# Side-chain choices in a minibinder against myelin protein zero-like protein 3

Target, the Ig-like V-type domain of human myelin protein zero-like protein 3: LEIRADAHVRGYVGEKIKLKCTFKSTSDVTDKLTIDWTYRPPSSSHTVSIFHYQSFQYPTTAGTFRDRISWVGNVYKGDASISISNPTIKDNGTFSCAVKNPPDVHHNIPMTELTVT

Starting minibinder, 92 residues: GLSERDRRELLREFRKEERKVVREYRKVLRRYKKGGLSKKEFKQASYDVLDAYSNNLSKIFQRFAREDNAEQVKRLREQSIERVKREMKRLQ

In silico complex, binder last:
Amino acid sequence: LEIRADAHVRGYVGEKIKLKCTFKSTSDVTDKLTIDWTYRPPSSSHTVSIFHYQSFQYPTTAGTFRDRISWVGNVYKGDASISISNPTIKDNGTFSCAVKNPPDVHHNIPMTELTVT
Amino acid sequence: GLSERDRRELLREFRKEERKVVREYRKVLRRYKKGGLSKKEFKQASYDVLDAYSNNLSKIFQRFAREDNAEQVKRLREQSIERVKREMKRLQ
């Protein structure tokens, strides 16, 4: 399974930001497909989950991204993209998109560096 | 916390969306069983039904959730999703 994402995204305070993530799987999409977005703040080794998908959407309900993560993808189009509403400079950092579609579970995990100005 | 009045209204909103998604899923399933949809078309149409439900749940969450009740609203959202999952499995 191949995942593609932008290495760098520039955003502007208050303007909705799309974090693109697309994937190609050797298997048909099933109800076991999962998508997980994680966030790592600058200068931190800790990552936190901000979005999960398996048949239903599970945006984070805690932390600084509470109520600001929207799903804008479509798994049958190979699209796992999310958007961030009302971004601030505190949202800077590294975002990762992980897609698994069993049995196709070997994948790259691209990192997106977000810079909000 | 979540007041009893807000809890009752929140549950009414979730149940409304649950009835809608189950109704729409039944329509998709009926078309598939009658040969009106390919397997691929059935999966896509089912996705579209669930996507609409998830988006509407997020809107309801945003209307009711505050920092002091977010875990309560989250649990009720999860229960709504679990009821929908069970009903869809039963219909298959």

The site on the target combined strand residues, including Tyr53, Gln57, Tyr58 and Trp71, with loops bearing Ser55, Phe56, Thr61, Asp67 and Gly73 through Tyr76. The binder faced it with helices 2 and 3.

All structures and binding effects described here were computed, and none was tested experimentally. Each step made a substitution in the template, meaning the best design up to that point, and was judged against it.

## Helix 2 along the target's aromatic residues

Predicted binding with p.Gln44Phe held about level, and the template kept its glutamine. Both side chains rested against target Tyr76. Aromatic rings can pair favorably, but a ring here offered no evident advantage.

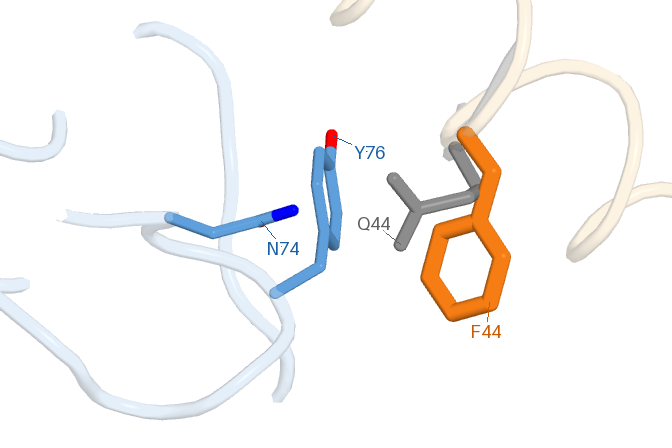
The p.Gln44Phe substitution, with the old side chain in gray, the new one in orange, and target Asn74 and Tyr76 in blue. Throughout, dashed lines are the polar contacts of just the one model drawn; the text goes by what most predictions agree on, which may be fewer bonds.

Computationally, the binder carrying p.Ser54Leu bound far less favorably than the template. Binder Ser54 had lain against target Gln57 and hydrogen-bonded to its backbone, whereas the variant could not be placed reliably on the target. Leucine is larger and has no hydroxyl, so it probably both crowded the strand and gave up that bond.

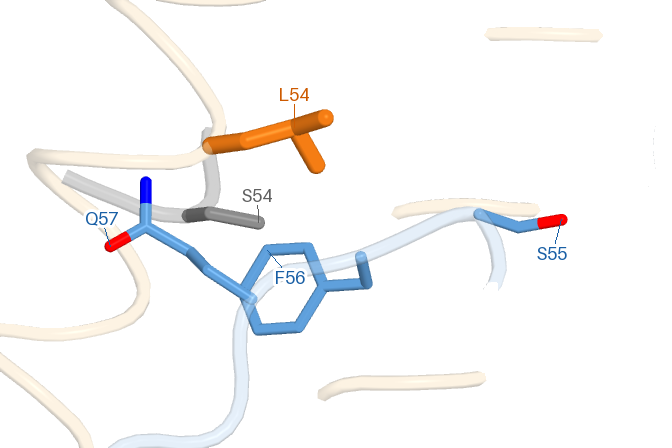
The p.Ser54Leu substitution with target Ser55, Phe56 and Gln57.

Modeled engagement of the target by the p.Leu50Trp variant waned. Binder Leu50 had leaned on target Phe56, and no dependable complex emerged with tryptophan. Its broad, rigid ring system may have been hard to accommodate beside that loop.

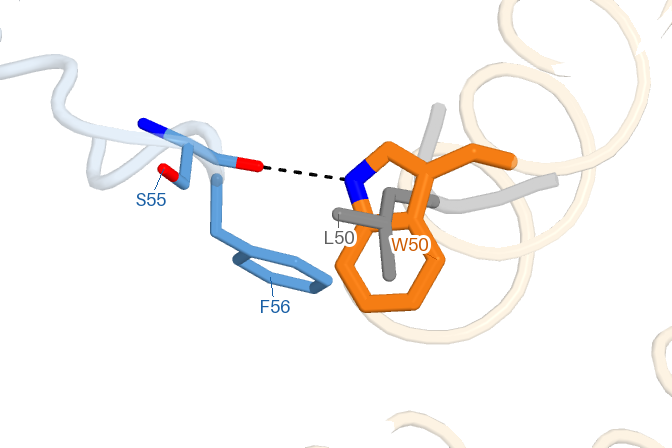
The p.Leu50Trp substitution with target Ser55 and Phe56.

Predicted binding with p.Tyr47Arg worsened sharply. Binder Tyr47 had nestled among target Tyr53, Asn74, Val75 and Tyr76, hydrogen-bonding to Trp71 and the backbone of Gly73. The arginine variant's placement was uncertain. Tyrosine offers a flat nonpolar surface with a hydroxyl fixed at its tip, a combination that a flexible, charged chain presumably could not reproduce.

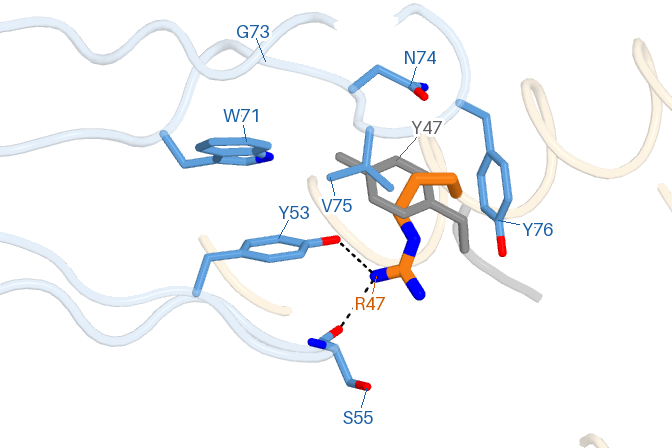
The p.Tyr47Arg substitution with target residues including Tyr53, Trp71 and Gly73 through Tyr76.

## Helices 2 and 3 at target Phe56, Thr61 and Asp67

In the computed comparison, the binder carrying p.Phe61Lys bound less favorably than the template. Phe61, on binder helix 2, had covered target Thr61 and Asp67, while lysine yielded no trustworthy arrangement. A positive charge near aspartate might look attractive, but it apparently did not make up for losing the ring.

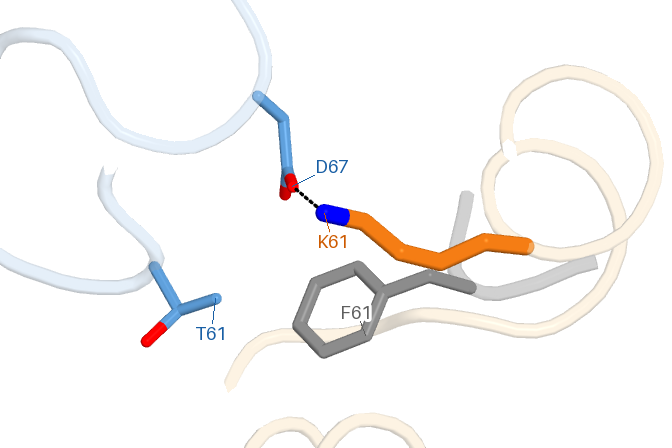
The p.Phe61Lys substitution with target Thr61 and Asp67.

Predicted engagement by the p.Val84Lys variant fell steeply. Val84, on binder helix 3, had met target Phe56 alongside binder Leu50, Tyr53, Ile81 and Lys85. The variant had no well-defined binding position, plausibly because a long, charged side chain disrupted the close nonpolar fit around that ring.

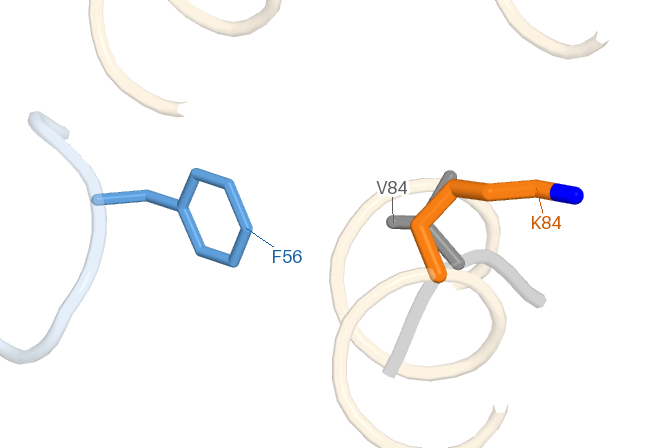
The p.Val84Lys substitution with target Phe56.

Expected binding with p.Lys74Tyr worsened greatly. Lys74, also on binder helix 3, had touched target Thr61, and tyrosine left the geometry of the complex in doubt. A stiff ring may have fitted poorly where a flexible chain could adapt, although the original contact hardly explained so large a loss.

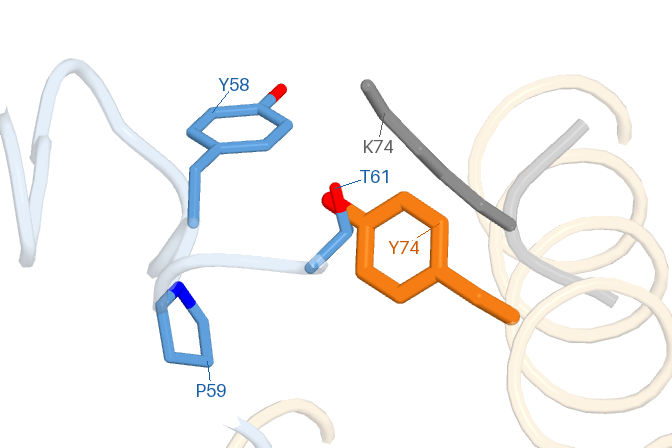
The p.Lys74Tyr substitution with target Tyr58, Pro59 and Thr61.

Computationally, the binder carrying p.Phe61Tyr bound comparably to the template, which was still the starting design. Tyrosine sat against target Thr61 and Asp67 as phenylalanine had. Together with the lysine result, this suggested that the ring mattered and an added hydroxyl was merely tolerated.

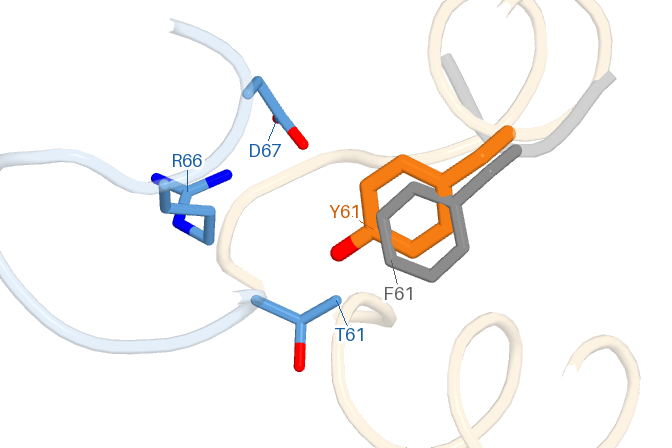
The p.Phe61Tyr substitution with target Thr61, Arg66 and Asp67.

Modeled engagement by the p.Gln62Arg variant intensified, and it became the template. Gln62, on binder helix 2, had only grazed target Asp67, whereas arginine settled against it. Longer reach and opposite charge may have helped, though no salt bridge was seen between them.

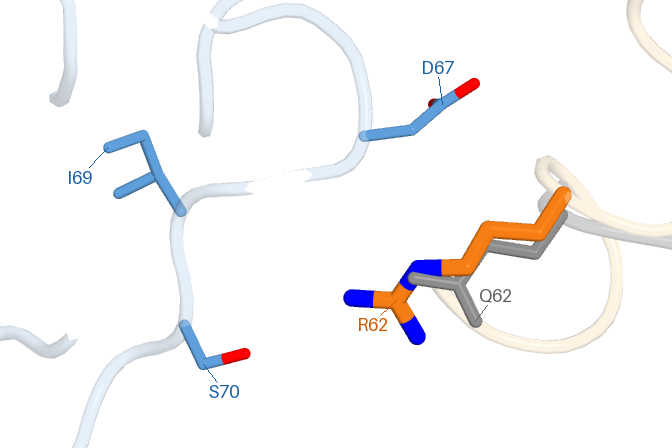
The p.Gln62Arg substitution with target Asp67, Ile69 and Ser70.

## The helices around target Ser55 to Gln57

Predicted binding with p.Leu50Arg improved greatly, and Arg50 joined Arg62 in the template. Arginine preserved leucine's contact with target Phe56 and added a hydrogen bond to the backbone of target Ser55. Elsewhere, binder Arg77 lost its bond to the target's Gln57 backbone. Unlike the rigid tryptophan, arginine could probably lay a slender stalk along the ring while its tip reached a backbone carbonyl.

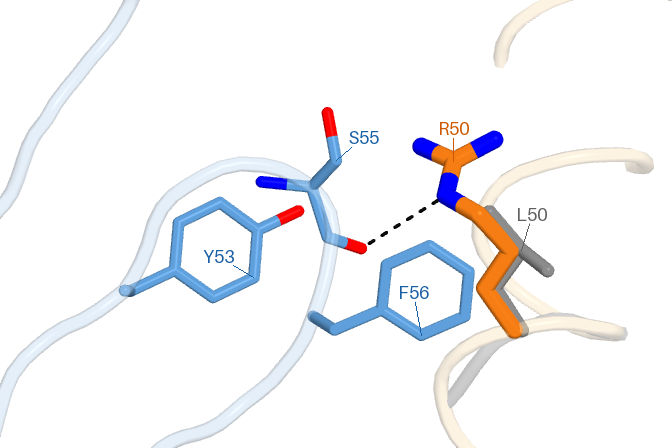
The p.Leu50Arg substitution with target Tyr53, Ser55 and Phe56.

The binder carrying p.Glu78Lys was computed to bind less favorably than the template. Neither residue at this helix 3 position touched the target consistently, so contacts did not explain the result. The charge reversal may have unsettled a helix already rich in lysine and arginine.

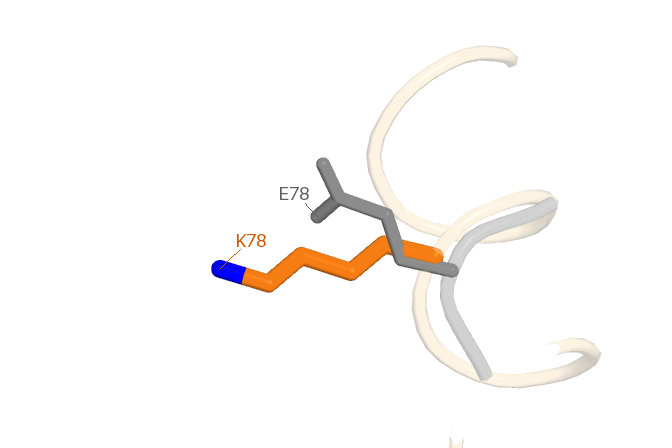
The p.Glu78Lys substitution, with no target residue near enough to be drawn.

Predicted engagement by the p.Asn55Tyr variant waned markedly. Asn55, on binder helix 2, had hydrogen-bonded to target Gln57, but tyrosine found no lasting partner. The bonds from binder Ser54 to the target's Gln57 backbone and from binder Lys85 to target Tyr58 also disappeared. The bulky replacement thus seemed to disturb the fit well beyond its own position.

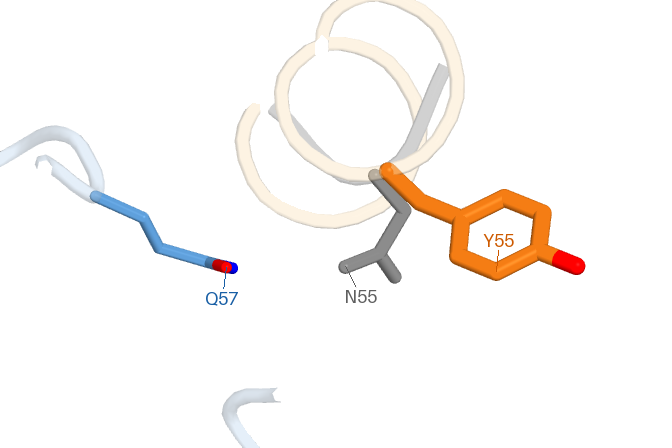
The p.Asn55Tyr substitution with target Gln57.

Modeled binding with p.Asp51Gln improved, and this helix 2 substitution entered the template. Like aspartate, glutamine hydrogen-bonded to target Gln57, but it also bonded to the backbone of target Ser55. Its amide can donate hydrogen bonds, which a carboxylate cannot, and this likely contributed. In addition, binder Gln44 gained a hydrogen bond to target Asn74, and binder Phe61 came against target Arg66.

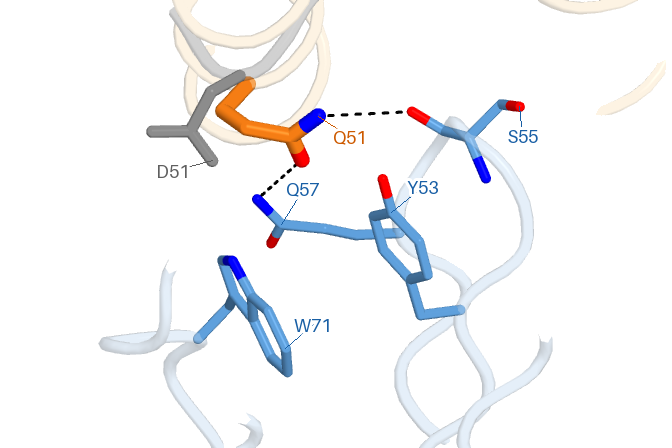
The p.Asp51Gln substitution with target Tyr53, Ser55, Gln57 and Trp71.

Computationally, the binder carrying p.Gln51Glu bound far less favorably than the template, so Gln51 stayed. Glutamate lost the bonds to target Ser55 and Gln57 and hydrogen-bonded to target Trp71 instead. Because glutamate and glutamine are nearly the same size, the comparison pointed to the amide, rather than length alone, as glutamine's advantage. The shorter aspartate had at least kept the bond to target Gln57.

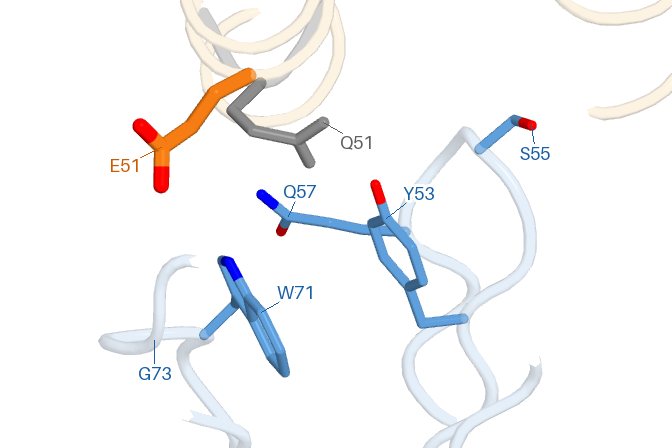
The p.Gln51Glu substitution with target Tyr53, Ser55, Gln57, Trp71 and Gly73.

## Basic side chains facing target Tyr58 and Asp67

Predicted engagement by the p.Lys85His variant persisted essentially unchanged, and the template retained lysine. Histidine maintained the helix 3 contact with target Phe56 but lacked lysine's hydrogen bond to target Tyr58, which suggested that this bond contributed little.

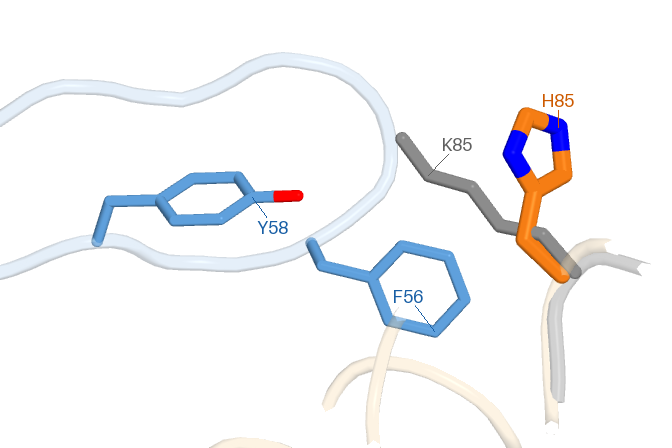
The p.Lys85His substitution with target Phe56 and Tyr58.

Expected binding with p.Arg62Gln held, and Arg62 remained in the template. The restored glutamine now rested on target Asp67, as arginine did. Arginine's earlier advantage therefore seemed to depend on context, fading once binder Arg50 and Gln51 were present.

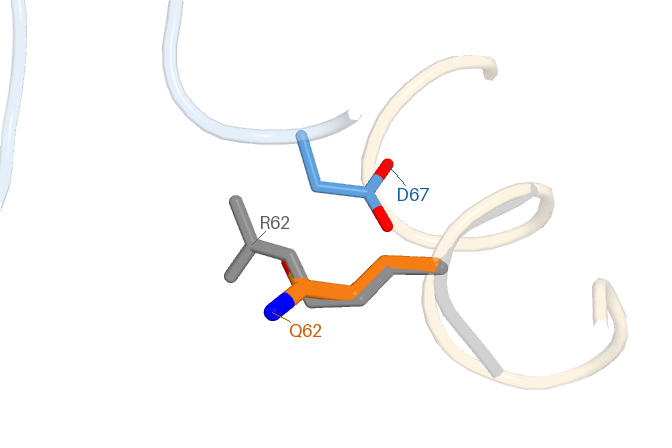
The p.Arg62Gln substitution with target Asp67.

## The whole interface

The best design overall carried p.Leu50Arg + p.Asp51Gln + p.Gln62Arg. It was predicted to bind far better than the starting design, and its interface was modeled with confidence.

Its sequence: GLSERDRRELLREFRKEERKVVREYRKVLRRYKKGGLSKKEFKQASYDVRQAYSNNLSKIFRRFAREDNAEQVKRLREQSIERVKREMKRLQ

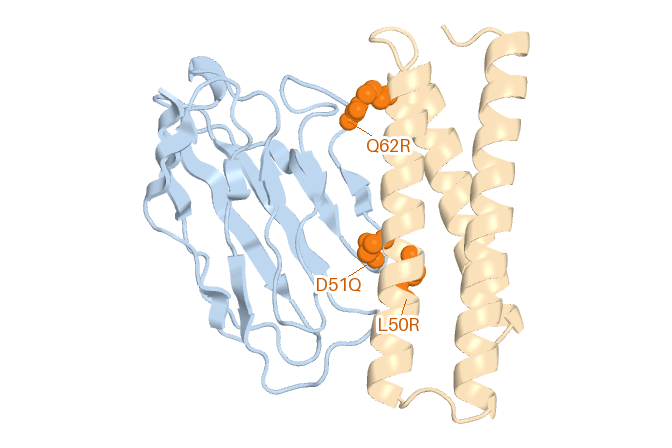
The whole complex, with the target in pale blue, the binder in pale orange, and the side chains changed by p.Leu50Arg + p.Asp51Gln + p.Gln62Arg as orange spheres.

In this complex, binder Glu67 also formed a salt bridge with target Arg66, and binder Arg77 hydrogen-bonded to the backbone of target Pro59. Neither binder position was varied.

Taken together, the predictions favored close packing on the target's aromatic residues, combined with hydrogen bonds along its Ser55 to Gln57 segment. On the binder, that meant tyrosine at 47 beside target Trp71 and Tyr76, compact nonpolar valine at 84 against target Phe56, and an aromatic ring at 61 over target Thr61 and Asp67. The polar contacts were best served by arginine at 50, a neutral amide at 51, and small serine and asparagine at 54 and 55. Binder positions 44 and 85 tolerated the alternatives tried, as did 62 once Arg50 and Gln51 were in place.

The predictions disfavored bulky replacements at binder positions 54 and 55, large rings at 50 and 74, arginine at 47, an acid at 51 (especially glutamate), and lysine at 61, 78 or 84.